# Binding a helix and a strand of an acyl-CoA thioesterase

How can a small protein cover hydrophobic side chains without stranding the charged and polar groups beside them? A site on an acyl-CoA thioesterase from Micrococcales posed this problem. It combined a helix bearing leucines and tryptophan, a strand with accessible backbone, and several acidic residues, all of which the binder had to accommodate.

Target sequence: MTADLTHVLTMWDGDEASRALGMEATVIEVDHAVVRMTVTAAMVNGHDIAHGGYLFTLADSTFALVCNSGGHPTVAAGADITFIAAARRGDVLVAQGWARASYGRSGLTDVTVTREADGAVIAEFRGRSRTLSSAPTRADEQL

Starting binder, a helical miniprotein of 71 residues: SKAKRIRRLAKKIAKNMRMEDPKAEKAYKEYIKLLVKKGRTRSLKALAKMLKRYMKDDPKVQKLAKKLIAQ

Co-folded model of the target and the binder:
Amino acid sequence: MTADLTHVLTMWDGDEASRALGMEATVIEVDHAVVRMTVTAAMVNGHDIAHGGYLFTLADSTFALVCNSGGHPTVAAGADITFIAAARRGDVLVAQGWARASYGRSGLTDVTVTREADGAVIAEFRGRSRTLSSAPTRADEQL
Amino acid sequence: SKAKRIRRLAKKIAKNMRMEDPKAEKAYKEYIKLLVKKGRTRSLKALAKMLKRYMKDDPKVQKLAKKLIAQ
């Protein structure tokens, strides 16, 4: 019952990609995470619209926090994103992630990306995760 | 320097912080110590913002976090 957040906090400290993009985690708890990121000039195209890859990375980093929050190393098995509205230079984006389902070593996590200033939904993301085995490899399972 | 003040305030937060869940408390205390050791001052500010939101009922942590954020 008592959560051990050591794994996910250590993972976050080592996440150079998220750090390089200026991501700030404002919530890290079991099955829930919130990450903020400001859209910089380096993230936008010629119309000052954030490239979708940066939106995907923000949602993916938030998903990684959620699915690793149970204390076991967990990797992405797939993800889907829908871009709903443009994000522009200077926007502060908030990614809120919630675990939705857990079944065996698999999980589903939803992440909603909003603009902090007006609450507009920028993107919706669903990640599929797979918790890595701590036991020797079993012939009837694959990670 | 600002960096030295941030690290000092972070150490005080780790010393004084109490959470209902003792495993979470231990994990966050060790995380603060790690960030201090690595000189991760932006991460310490982000963590202080998190703790200010999360630990609303701890007046000592509230005061220390506010000071750290203000650096």

The structures and effects on binding described here came from computational prediction, so they are plausible estimates and not measurements.

In the starting model, the binder's helix 2 lay against the target helix, while its helix 3 lay along the target strand. Each mutant was made from the current lead, the best design up to that point, and compared with it.

## The leucine patch and the neighboring strand

Tyr31→Phe, in binder helix 2, was predicted to weaken binding. Tyrosine had rested against target Leu9, whereas the mutant could not be placed reliably on the target. Phenylalanine keeps the ring, so the missing hydroxyl may have mattered. The starting design stayed in the lead.

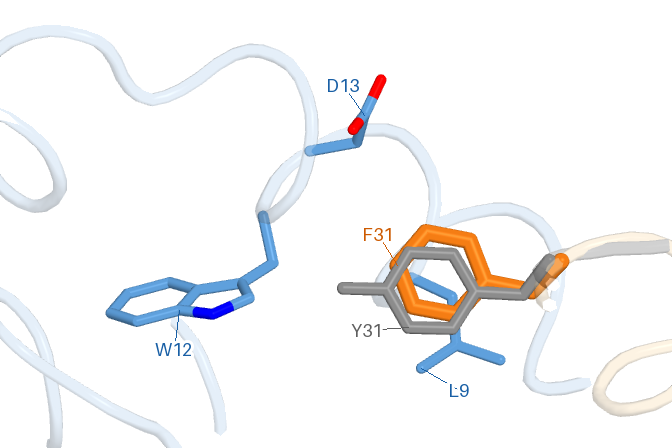
Tyr31→Phe near target Leu9, Trp12 and Asp13, with the old side chain in gray, the new one in orange and target residues in blue. Here and below, any dashes link polar atoms that lie close in one sampled model; the text follows the consensus of the predictions, so the two can differ.

The next mutant combined Ser43→Gln and Leu47→Phe in helix 3 with Ala65→Leu in helix 4, and the predicted effect was positive. None of the old residues had made steady contact with the target. Gln43 now formed a hydrogen bond to the backbone of target Ala25, Phe47 grazed target Leu9 and Ala25, and Leu65 made no lasting contact. Elsewhere, binder Tyr54 gained packing and a hydrogen bond with target Glu29, while binder Arg53 lost its packing against target Thr26. Glutamine's longer reach may have helped, but the swaps could not be credited separately. All three were carried forward.

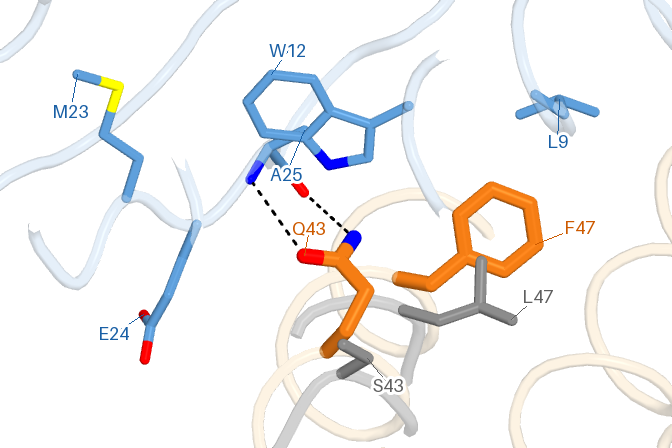
Ser43→Gln and Leu47→Phe with target Leu9, Trp12 and Ala25.

## Around target Asp13

Lys38→Arg, in helix 2, was predicted to strengthen binding greatly and was kept. Lysine had packed against target Asp13 and formed a salt bridge with it; arginine retained the bridge. Binder Arg40 gained a hydrogen bond to the Asp13 backbone and binder Gln43 gained one to target Trp12, although binder Met50 lost contact with target Ile28. Arginine's flat guanidinium group pairs well with a carboxylate, and its geometry may have settled the neighboring residues into better positions.

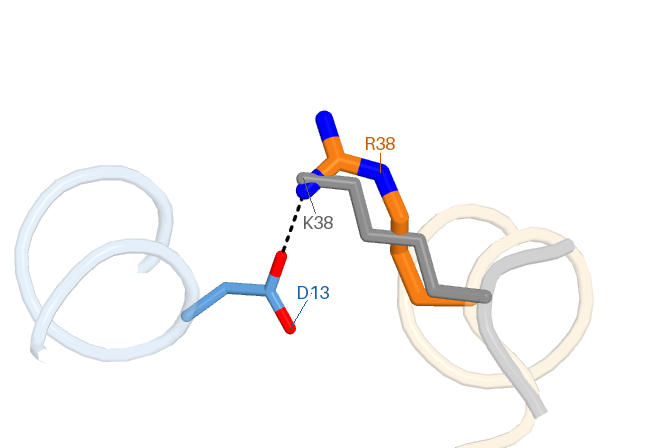
Lys38→Arg beside target Asp13.

Leu34→Asp, one turn earlier in the same helix, was expected to hurt badly. Leucine had lain against target Asp13, and the mutant had no dependable bound arrangement. The swap probably replaced useful packing with repulsion between carboxylates, and it was dropped.

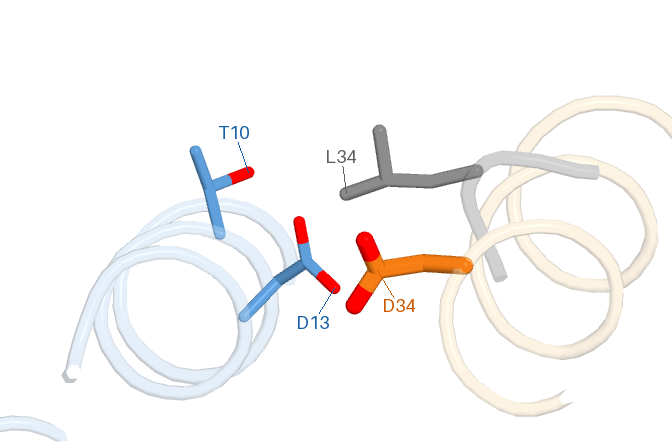
Leu34→Asp, overlaid on the earlier design's pose, with target Thr10 and Asp13.

## Across the helix and along the strand

For Asp21→Gln in a loop, Tyr31→Trp in helix 2 and Ala46→Lys in helix 3, made together, the predicted effect was strongly negative. In the current lead, Asp21 touched target Thr2, Tyr31 met target Leu9, and Ala46 brushed target Glu24, Ala25 and Thr26. The mutant's placement was uncertain. Added bulk at binder position 31 or 46 could have crowded the interface, but no single swap could be blamed, and none was kept.

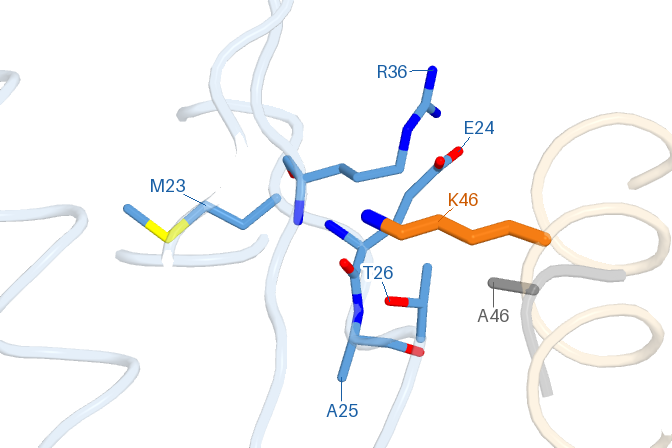
Ala46→Lys, overlaid on the earlier design's pose, with target Glu24, Ala25, Thr26 and Arg36.

Tyr54→Lys, in helix 3, was expected to help and became part of the current lead. Lysine preserved tyrosine's packing against target Glu29 and replaced its hydrogen bond with a salt bridge, so complementary charge was the likely benefit. Binder Gln43 also gained packing against target Ala25, and binder Arg53 formed a hydrogen bond to the backbone of target Thr26.

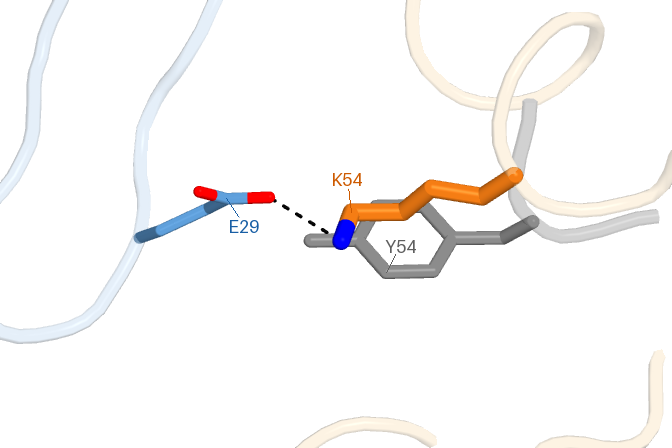
Tyr54→Lys beside target Glu29.

## Around target Trp12 and Arg19

Gln43→Glu was predicted to weaken binding sharply and was discarded. Glutamine had formed hydrogen bonds to target Trp12 and the Ala25 backbone, and had packed against Ala25. Glutamate traded these for a salt bridge with target Arg19, while binder Lys54 lost its packing on target Glu29. The two side chains have similar shapes, but a carboxylate cannot donate a hydrogen bond as an amide can. The new ion pair apparently did not repay the loss.

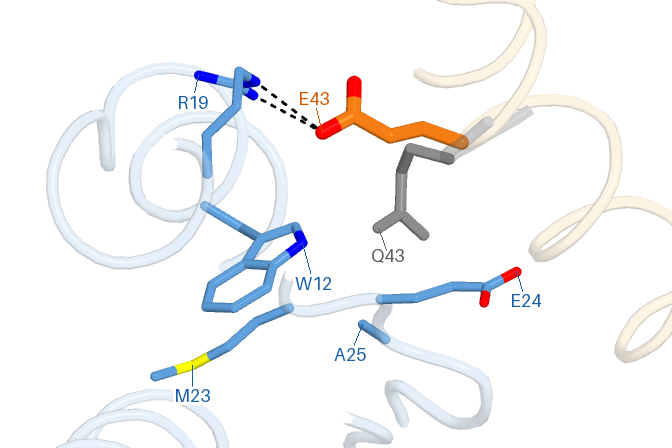
Gln43→Glu with target Trp12, Arg19 and Ala25.

Arg40→His, in the loop between helices 2 and 3, had a strongly negative predicted effect. Arginine had formed a salt bridge with target Asp13 while lying against the like-charged target Arg19. Histidine packed against and hydrogen-bonded to both, but made no salt bridge. Pairing a charge with Asp13 seemed to matter more than relieving repulsion from Arg19, and arginine stayed.

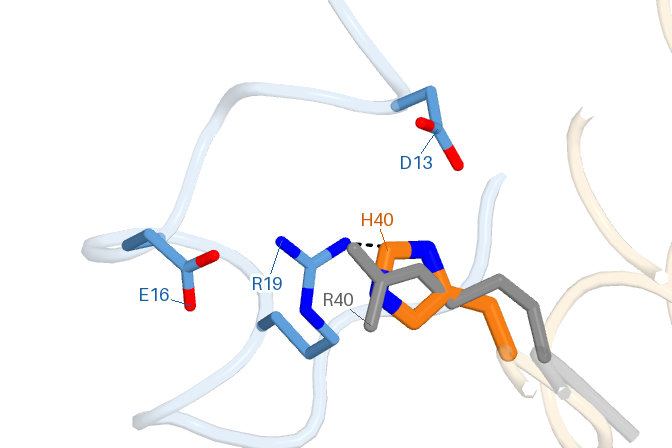
Arg40→His with target Asp13, Glu16 and Arg19.

## The target's N terminus, helix and following loop

Lys23→Phe, early in helix 2, was expected to hurt considerably and was not kept. Both side chains packed against target Thr2, but the hydrogen bond to its backbone disappeared with lysine. This end of the target probably suited a flexible polar donor better than a hydrophobic ring.

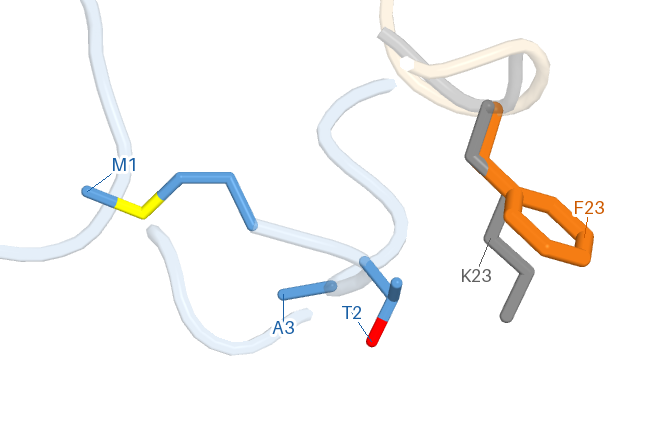
Lys23→Phe with target Met1, Thr2 and Ala3.

Tyr31→Phe was tried again, now in the current lead, and was predicted to weaken binding greatly. This time the mutant could be placed, and phenylalanine lay against target Leu9 as tyrosine had. The contacts did not explain the preference for tyrosine, which was retained.

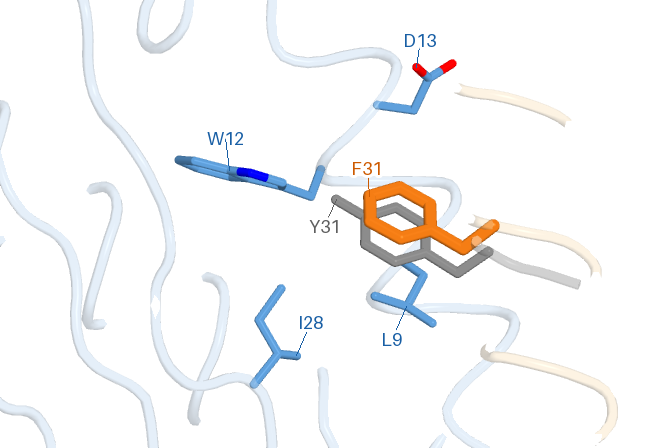
Tyr31→Phe with target Leu9, Trp12, Asp13 and Ile28.

Combining Tyr31→Phe with Arg40→Asn in the loop and Arg42→Lys in helix 3 was also expected to hurt severely. Beyond the contacts of Tyr31 and Arg40, this put at risk those of Arg42, which had hydrogen-bonded to the backbone of target Gly22 and made packing and a salt bridge with target Glu24. No reliable complex emerged, and the mutant was set aside. Since Tyr31→Phe alone had been very unfavorable, the cost of the other swaps remained unknown.

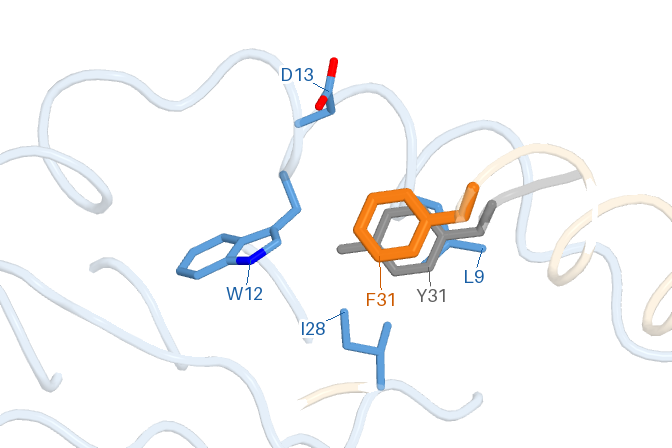
The Tyr31→Phe swap of the combined mutant, near target Leu9, Trp12, Asp13 and Ile28.

## The strand from target Glu24 to Glu29

The predicted effect of Lys54→Gln was strongly negative, so lysine remained. Lysine had packed and paired with target Glu29, whereas the mutant found no well-defined position. Glutamine offered neither lysine's charge nor the broad ring of the earlier tyrosine, which may explain the result.

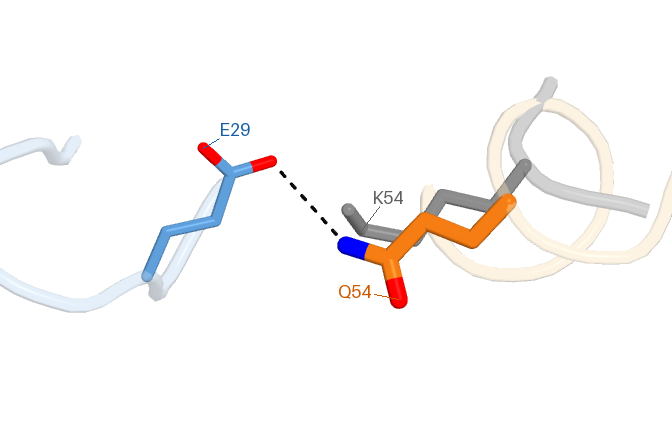
Lys54→Gln beside target Glu29.

Together, Leu34→Arg, Gln43→Glu and Ala46→Arg were predicted to weaken binding substantially and were dropped. They replaced the leucine against target Asp13, the amide linking target Trp12 and Ala25, and a small residue skimming the strand. The resulting complex was too uncertain to interpret. Gln43→Glu might have been enough to cause this, so the arginines could not be judged individually.

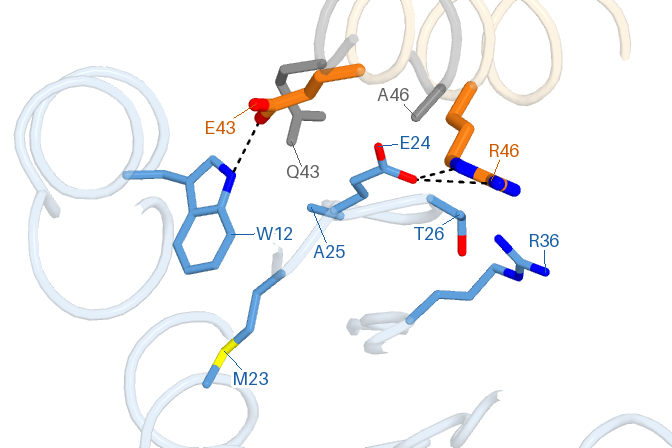
Ala46→Arg and Gln43→Glu with target Trp12, Glu24, Ala25 and Thr26.

Gln43→Val was expected to hurt greatly and was rejected. The mutant had no convincing placement. Short, branched and nonpolar, valine's side chain could not supply glutamine's hydrogen bonds to target Trp12 and Ala25, and it may also have suited the helix less well.

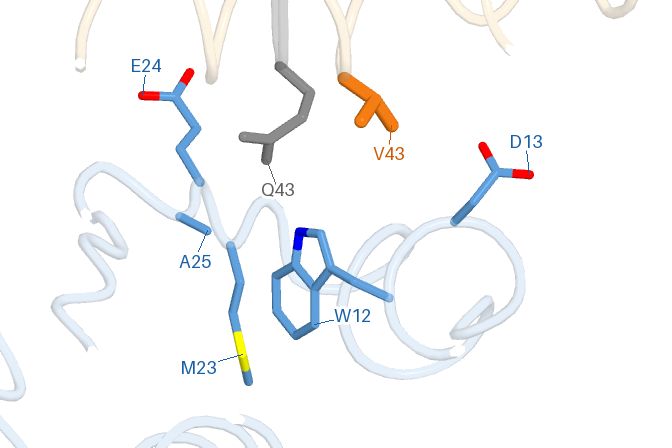
Gln43→Val with target Trp12, Met23 and Ala25.

For Gln43→Met, the predicted effect was again strongly negative, and glutamine stayed. Methionine has comparable reach and fits helices well, yet the bound arrangement remained uncertain. Taken with glutamate and valine, this suggested that target Trp12 and Ala25 called for the amide itself.

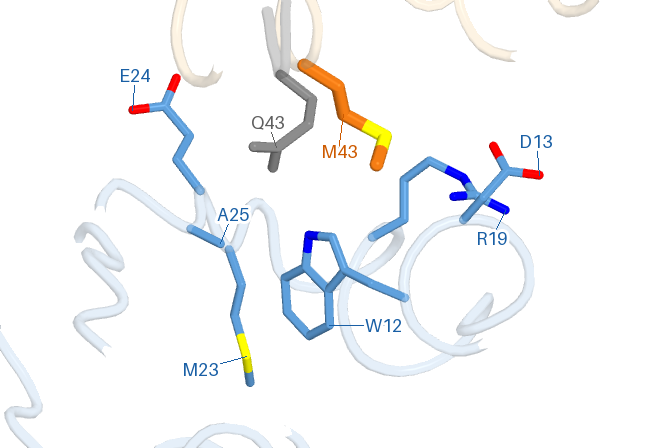
Gln43→Met with target Trp12, Arg19 and Ala25.

A mutant joining Ala24→Met and Tyr28→Phe in helix 2 with Lys54→Tyr was predicted to weaken binding greatly and was not adopted. Ala24 had lightly touched target Leu5, while Tyr28 had covered target Leu5 and Leu9 and hydrogen-bonded to the backbone of target Ile28. The mutant could not be positioned with confidence. Giving up the salt bridge to target Glu29 probably contributed, and crowding by methionine or loss of the Tyr28 hydroxyl may have added to the cost.

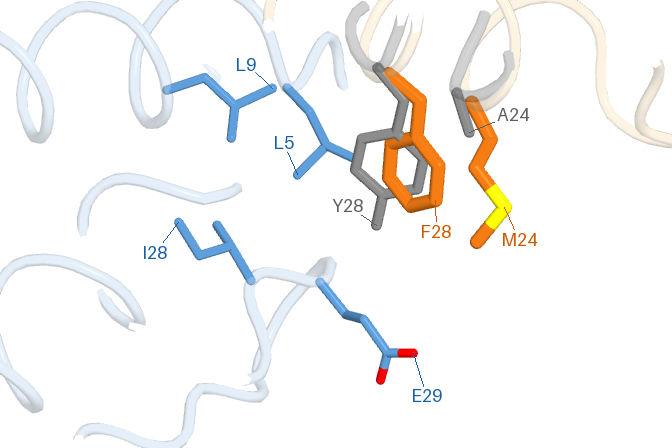
Tyr28→Phe and Ala24→Met, overlaid on the earlier design's pose, with target Leu5, Leu9, Ile28 and Glu29.

## The whole interface

The best design carried Lys38→Arg, Ser43→Gln, Leu47→Phe, Tyr54→Lys and Ala65→Leu. Its interface was modelled with confidence, and together these swaps were predicted to strengthen binding greatly over the start.

Final sequence: SKAKRIRRLAKKIAKNMRMEDPKAEKAYKEYIKLLVKRGRTRQLKAFAKMLKRKMKDDPKVQKLLKKLIAQ

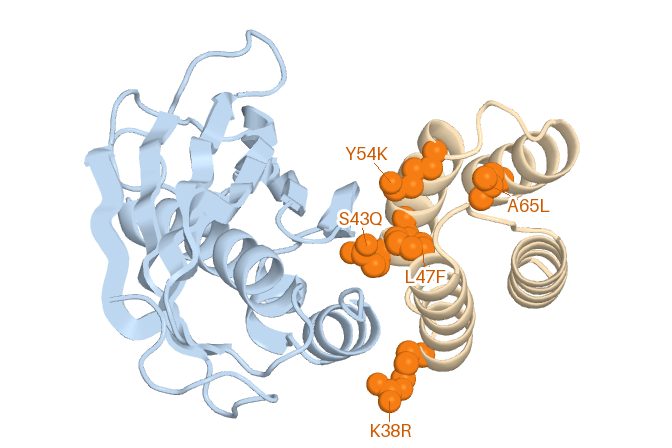
The whole final complex, with the target in pale blue, the binder in pale orange and side chains that differ from the start as orange spheres.

Along the target helix, the predictions favored binder tyrosines at 28 and 31 over the leucine patch, with only Tyr31 tested alone. Around target Asp13, they favored leucine at binder position 34 and arginines at 38 and 40. Binder Gln43 linked the target's helix and strand through its amide, Lys54 paired with target Glu29, and Lys23 reached the backbone of target Thr2. Binder Arg42, Met50 and Arg53 also lined the strand, though their individual worth was not established.

The predictions disfavored an acid beside target Asp13, loss of positive charge at binder positions 23, 40 or 54, and even close look-alikes for Tyr31 or Gln43. Overall, they favored a binder that covered the leucines, met the acids with positive side chains, and offered hydrogen bonds to the exposed backbone.